Interviewer: The target is a putative addiction module antidote protein from Parachlamydiaceae.

Target sequence: MRKLQSYKEQLVERLKDSEYASAYLKACLDESFETNDIGVFQLAIRNVVEAHGGMTEISSKIDVNRESFYKSLSEKGNAKFFTLANAIKACGLEMDFHPIGV

Starting nanobody, numbered sequentially along the chain: QVQLQESGGGLVQPGGSLRLSCAASGDVSSIIIMGWYRQSPGKQRELVATITSRGGTYHVYSVKGRFTISRENAKNAWYLQMNSLKPEDTGVYYCHALFRDQSSSWGQGTQVTVSS

Computed backbone of the complex, before any changes:
Amino acid sequence: MRKLQSYKEQLVERLKDSEYASAYLKACLDESFETNDIGVFQLAIRNVVEAHGGMTEISSKIDVNRESFYKSLSEKGNAKFFTLANAIKACGLEMDFHPIGV
Amino acid sequence: QVQLQESGGGLVQPGGSLRLSCAASGDVSSIIIMGWYRQSPGKQRELVATITSRGGTYHVYSVKGRFTISRENAKNAWYLQMNSLKPEDTGVYYCHALFRDQSSSWGQGTQVTVSS
Repeated sequence: MRKLQSYKEQLVERLKDSEYASAYLKACLDESFETNDIGVFQLAIRNVVEAHGGMTEISSKIDVNRESFYKSLSEKGNAKFFTLANAIKACGLEMDFHPIGV
Repeated sequence: QVQLQESGGGLVQPGGSLRLSCAASGDVSSIIIMGWYRQSPGKQRELVATITSRGGTYHVYSVKGRFTISRENAKNAWYLQMNSLKPEDTGVYYCHALFRDQSSSWGQGTQVTVSS
């Protein structure tokens, strides 16, 4: 009998693939820019954190309070840039910049 | 709620082509990523390609150069053009939408069979 997974569990399982996680984060960041709503990107990072060790492990790696970290990565959170960047790095990803092409 | 319906699957010989279509109905304004996934017998559903609301595309390595995801906003539709098909591409192909709130919708699936 097939196990029924929630959509959240399916997404988190897929995000364990680092290539997909990278593409997912870029898409969500692009959406945040388009809508002027950082919450999309913050929630996306929270999902990637869940896929790459979980909130407790990642908050410990970057030396931040777990509860504050969780709240800052919500749709209505206001995470500092270094918090976002450190979380991404702790998940085995890095940010990179490319010139806008013409 | 958004409902997704795939079409265009079928039986094709190796080297052949198929074009899958996904039609979305309902409130599509919060869709941020459209994906195509596939599931071979005995395997888990795996990503094939994505396209974002801004038109950015991503294709997994095994299909890059052979498959092309595209979209037609006027019809609330997304497509997967599959060329140079191989037996290992056989499976059920699912349309997928990811929403701004990180929830998802899935289509019912369409069978693609690549066999001589």

All structures and binding effects here are computed estimates, untested by experiment.

Interviewer: Is I32→G/S103→F predicted to hurt the nanobody's binding?

Designer: Yes, it hurts. In the parent, I32 in CDR1 rests against the target's E31, and S103 in CDR3 against the target's Y7. The mutant has no reliably modelled binding position. Glycine removes a side chain and phenylalanine adds a bulky ring, but their effects can't be separated here.

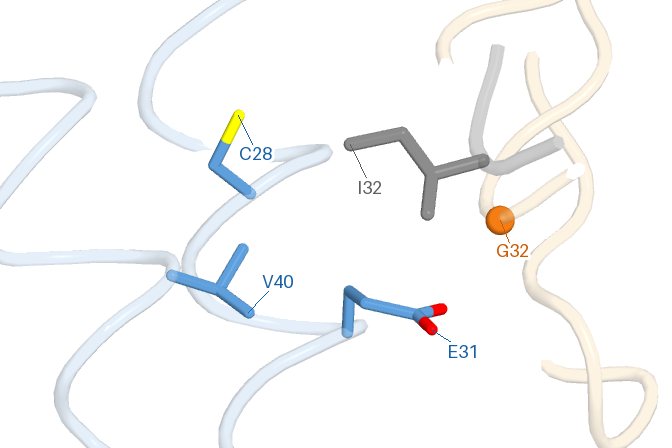
The I32→G site with target residues C28, E31 and V40, showing the old side chain in gray, the new residue in orange and the target's residues in blue. Throughout, dashed lines are the polar contacts of just the one model drawn; the text counts only contacts that most of the models share.

Interviewer: Is the L98→F mutant predicted to bind more strongly?

Designer: No, it appears to bind more weakly. The parent's L98, in CDR3, lies against the target's Y24. With phenylalanine the bound arrangement becomes uncertain. Both side chains are hydrophobic, so the larger, rigid ring may simply fit poorly.

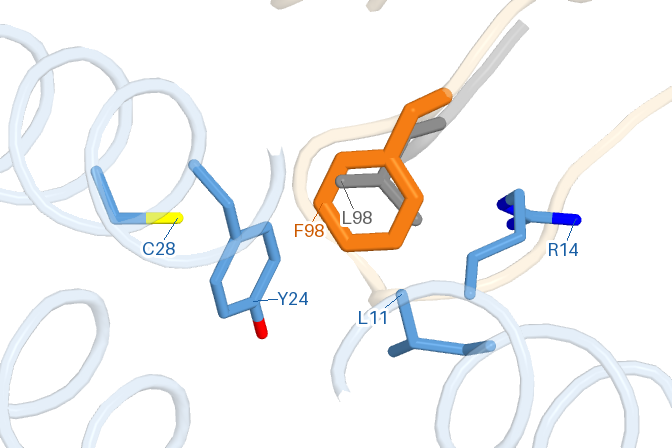
L98→F with target residues L11, R14, Y24 and C28.

Interviewer: Would the nanobody be expected to bind better or worse after I32→H?

Designer: Worse, apparently. Isoleucine touches the target's E31, and histidine could in principle hydrogen-bond to a glutamate, but no trustworthy complex emerges. The position may prefer an aliphatic side chain to a polar ring.

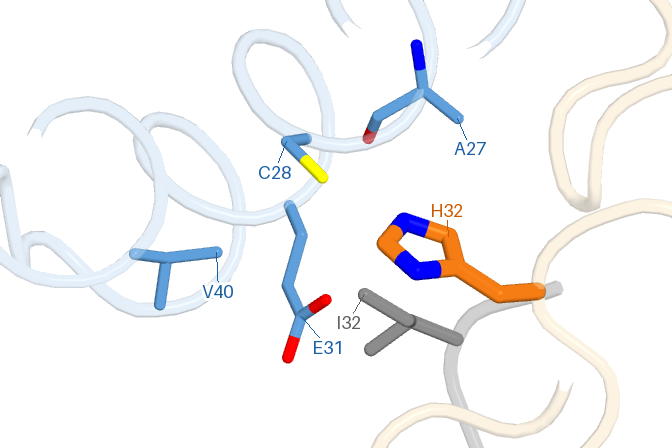
I32→H with target residues A27, C28, E31 and V40.

Interviewer: Could S103→D give a tighter predicted hold on the target?

Designer: No, a looser one. The parent's small, neutral serine sits against the target's Y7, whereas the mutant's placement is unclear. Aspartate is costly to strip of water, and a tyrosine ring may offer it little in return.

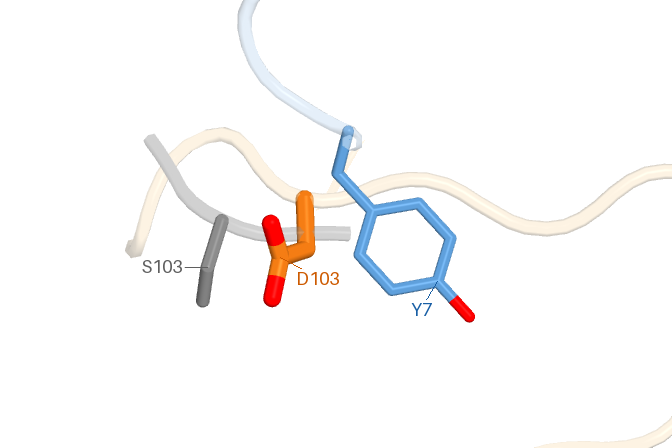
S103→D with target residue Y7.

Interviewer: Does R54→Y/Q102→E hurt predicted binding?

Designer: No, it helps, and this mutant becomes the parent. In CDR2, R54 touches the target's D30 and forms a salt bridge with E34. Tyrosine gives up that bridge, but lies against both residues and hydrogen-bonds to the target's E31. In CDR3, glutamate trades Q102's hydrogen bond to the target's Y24, and its packing with Y24 and L43, for a salt bridge to K8, a hydrogen bond to N47 and contact with L11.

Elsewhere, the nanobody's T50 and H96 now meet the target's Y20 and R14, respectively, while its I32 leaves E31 and its Y58 leaves A23. Both new side chains find suitable partners, so neither can take sole credit.

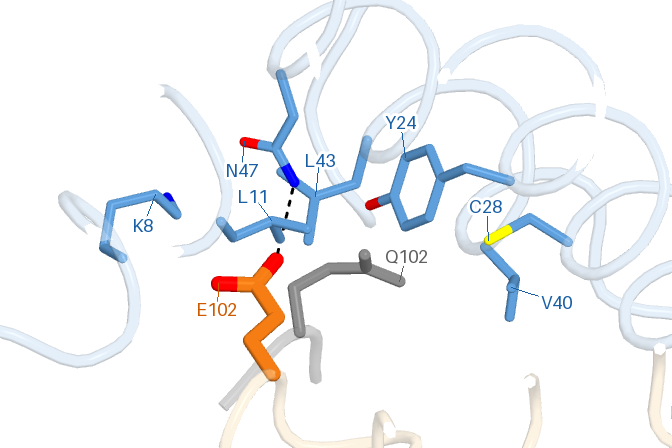
Q102→E with target residues including K8, L11, Y24, L43 and N47.

Interviewer: Is the S104→Q mutant predicted to bind more strongly?

Designer: No, more weakly. S104 in CDR3 only grazes the target's Y7, Q10 and R14. Glutamine reaches far enough to hydrogen-bond to R14, but the nanobody's H96 loses its contact with that arginine. The new bond may not repay the loss.

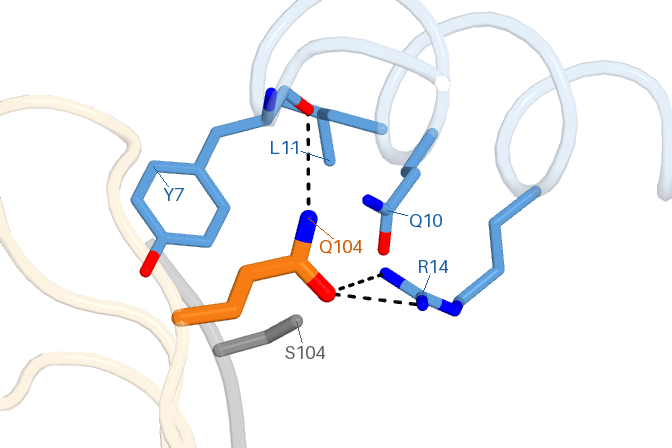
S104→Q with target residues Y7, Q10, L11 and R14.

Interviewer: Would predicted binding be better or worse after S104→E?

Designer: Worse. Where serine hardly reaches the target's R14, glutamate forms a salt bridge with it, and again the nanobody's H96 loses contact. Even complementary charges can be a poor bargain when they come at the expense of existing packing.

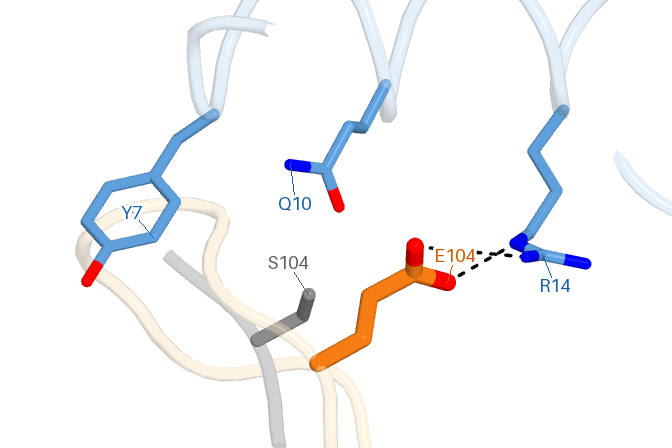
S104→E with target residues Y7, Q10 and R14.

Interviewer: Could L98→E tighten the modelled hold?

Designer: No, the hold stays similar, and the parent is kept. Leucine here contacts the target's L11 and Y24. Glutamate keeps L11 and drops Y24, adding a salt bridge to R14 and a hydrogen bond to Y20. The nanobody's framework L47 also loses touch with Y20. The polar gains seem roughly to offset the lost packing.

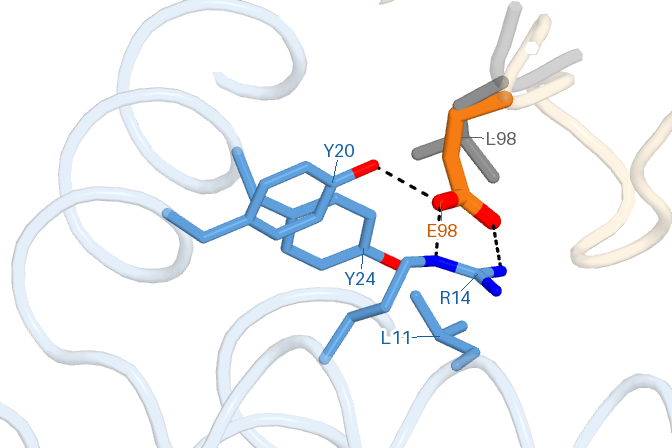
L98→E with target residues L11, R14, Y20 and Y24.

Interviewer: Is Y54→D/S104→T expected to hurt binding?

Designer: Yes, badly, and the complex can no longer be modelled with confidence. The parent's Y54 lies along the target's D30 and E34 and hydrogen-bonds to E31, while S104 makes only glancing contact. Aspartate would put a negative charge beside an acidic patch. Repulsion is plausible, though the threonine may contribute too.

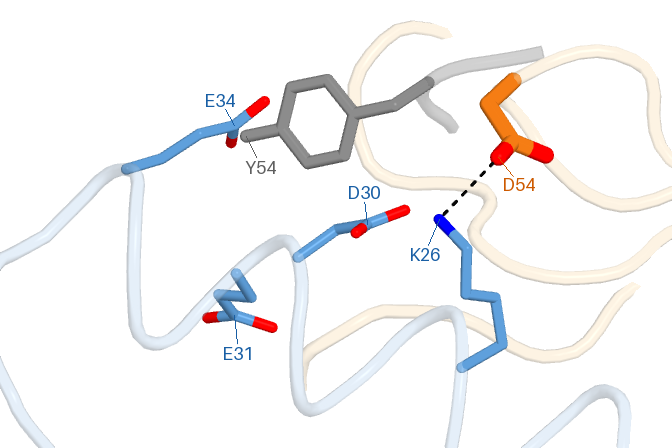
Y54→D with target residues K26, D30, E31 and E34.

Interviewer: Is the I33→W mutant predicted to bind more strongly?

Designer: No, far more weakly. I33 in CDR1 nestles against Y20, Y24 and A27, on one face of a target helix. With tryptophan there is no dependable bound structure, probably because its double ring is too large for that space.

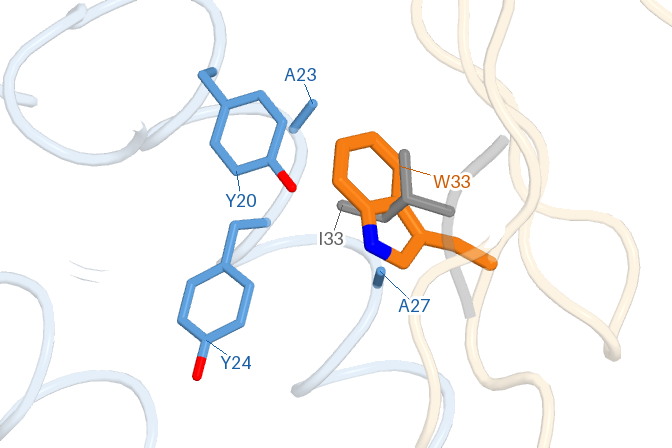
I33→W with target residues Y20, A23, Y24 and A27.

Interviewer: Would you expect better or worse binding after I32→L?

Designer: Better, and the mutation is carried forward. In the current parent, isoleucine merely brushes the target's Y24, A27 and C28. Leucine settles against A27. It has the same size and nonpolar character but branches farther from the backbone, which may help it reach the alanine's methyl group.

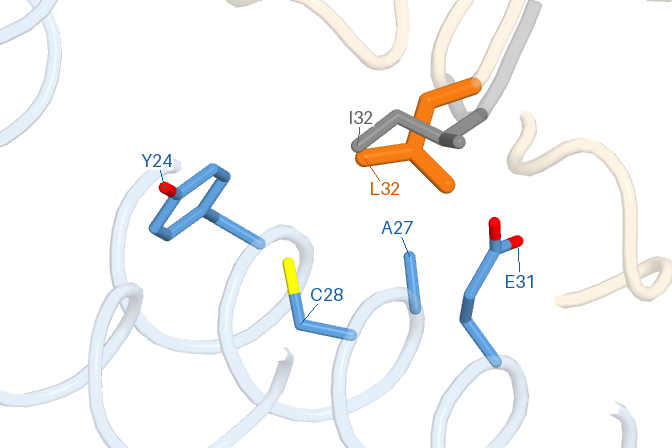
I32→L with target residues Y24, A27, C28 and E31.

Interviewer: Could S104→T on its own give a tighter predicted hold?

Designer: No, a looser one. Threonine skims the target's Y7, Q10 and R14 just as serine does, so the contacts don't explain the decline. It does suggest that threonine could account for some of the loss with Y54→D/S104→T, although the parent has since changed.

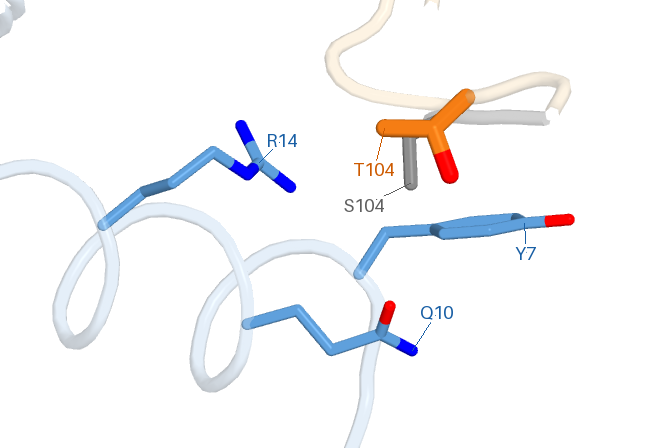
S104→T with target residues Y7, Q10 and R14.

Interviewer: Does I33→L hurt predicted binding?

Designer: No, it helps, and this is the new parent. Leucine keeps isoleucine's contacts with the target's Y20 and Y24 and exchanges A27 for A23, while the nanobody's T50 loses its contact with Y20. Given the tryptophan result, this site seems to reward a change of shape without added bulk.

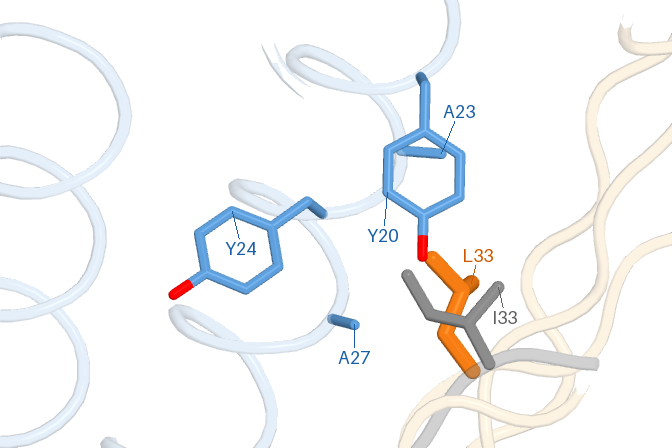
I33→L with target residues Y20, A23, Y24 and A27.

Interviewer: Is the R100→A/S104→L mutant predicted to bind more strongly?

Designer: No, it appears weaker. R100 in CDR3 leans on the target's E31 and forms a salt bridge with it, whereas alanine makes no lasting contact. Leucine at 104 turns serine's faint contacts into packing with the target's L11 and R14.

The surroundings shift too. The nanobody's L32 moves from the target's A27 to E31, its L33 loses Y24 and its H96 loses R14, while its T52 gains contact with K26 and a hydrogen bond to D30. The missing salt bridge is a likely cost, but either mutation could drive the result.

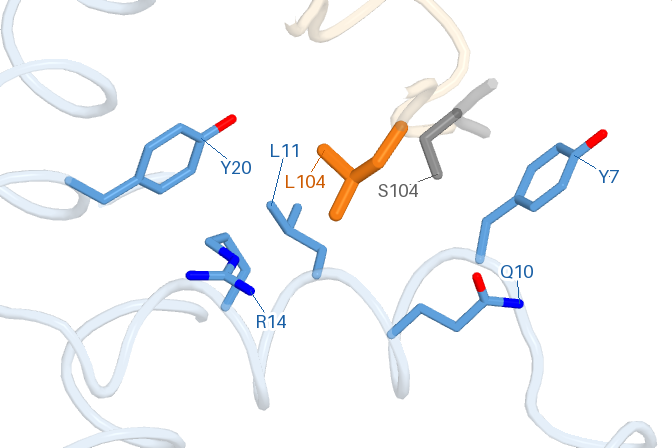
S104→L with target residues Y7, Q10, L11, R14 and Y20.

Interviewer: Would modelled binding be better or worse after T52→S?

Designer: Better, so serine joins the parent. Both residues at this CDR2 position sit against the target's A27, and the contacts give no clear reason for the gain. Removing a methyl group might allow an easier fit against the helix.

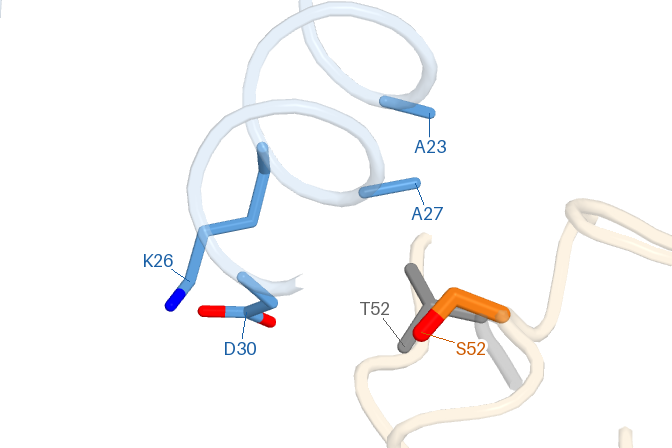
T52→S with target residues A23, K26, A27 and D30.

Interviewer: Could S104→N give a tighter predicted hold?

Designer: No, it stays similar, and the parent keeps serine. Asparagine replaces serine's marginal contacts with a hydrogen bond to the target's Q10 and packing against R14. The nanobody's framework Y37 also picks up the target's Y20. Its H96 stays on R14, which may help explain why asparagine is tolerated, yet the added contacts bring no clear benefit.

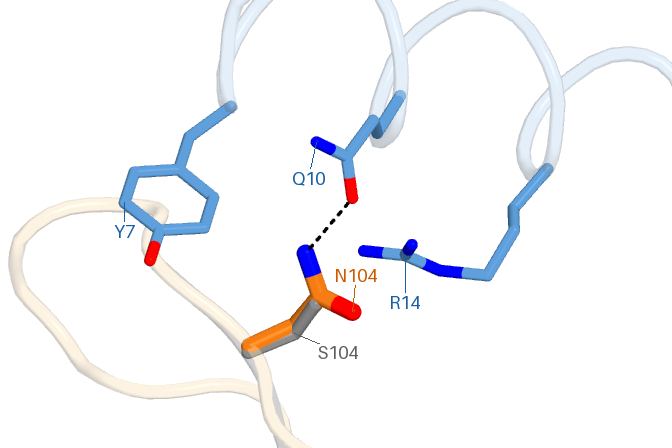
S104→N with target residues Y7, Q10 and R14.

Interviewer: Which design comes out best overall?

Designer: The one carrying I32→L/I33→L/T52→S/R54→Y/Q102→E. It is predicted to bind far better than the starting nanobody, with a confidently modelled interface.

Final sequence: QVQLQESGGGLVQPGGSLRLSCAASGDVSSILLMGWYRQSPGKQRELVATISSYGGTYHVYSVKGRFTISRENAKNAWYLQMNSLKPEDTGVYYCHALFRDESSSWGQGTQVTVSS

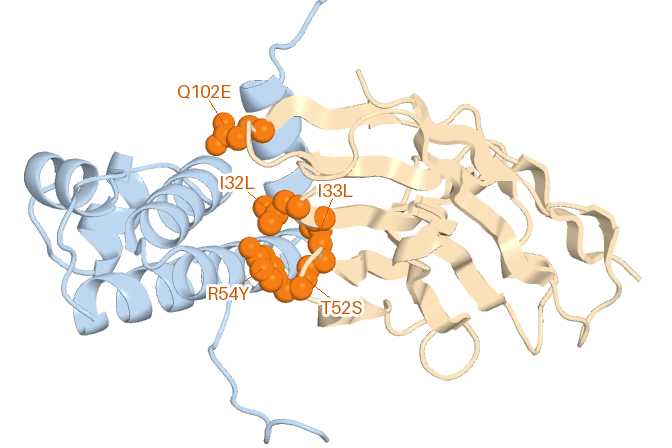
The whole final complex, with the target in pale blue, the nanobody in pale orange and side chains that differ from the start as orange spheres.

Interviewer: What does this target want from a binder?

Designer: The predictions favor modestly sized side chains against the target helix bearing Y20, A23, Y24 and A27. That means leucines at nanobody positions 32 and 33 and serine at 52. Leucine at 98 bridges the target's L11 and Y24, although glutamate does about as well. The nanobody's L47, T50, Y58 and V60 extend the interface across the target's E19, Y20 and A23.

At the target's acidic D30, E31 and E34, the favored arrangement is tyrosine at 54, for packing and hydrogen bonding, with arginine at 100 pairing with E31. Glutamate at 102, which arrives together with that tyrosine, contacts the target's L11 and hydrogen-bonds to N47, though its salt bridge to K8 is not evident in the final model. The nanobody's H96 rests on the target's R14 and its S103 on Y7. At 104, serine or asparagine suffices.

The predictions argue against the rings tried at 32, 33 and 98, aspartate at 103 and probably at 54, and glutamine, glutamate or threonine at 104. An extra hydrogen bond or salt bridge is not enough by itself, and the best-supported gains come from small changes in shape at contacts the nanobody already has.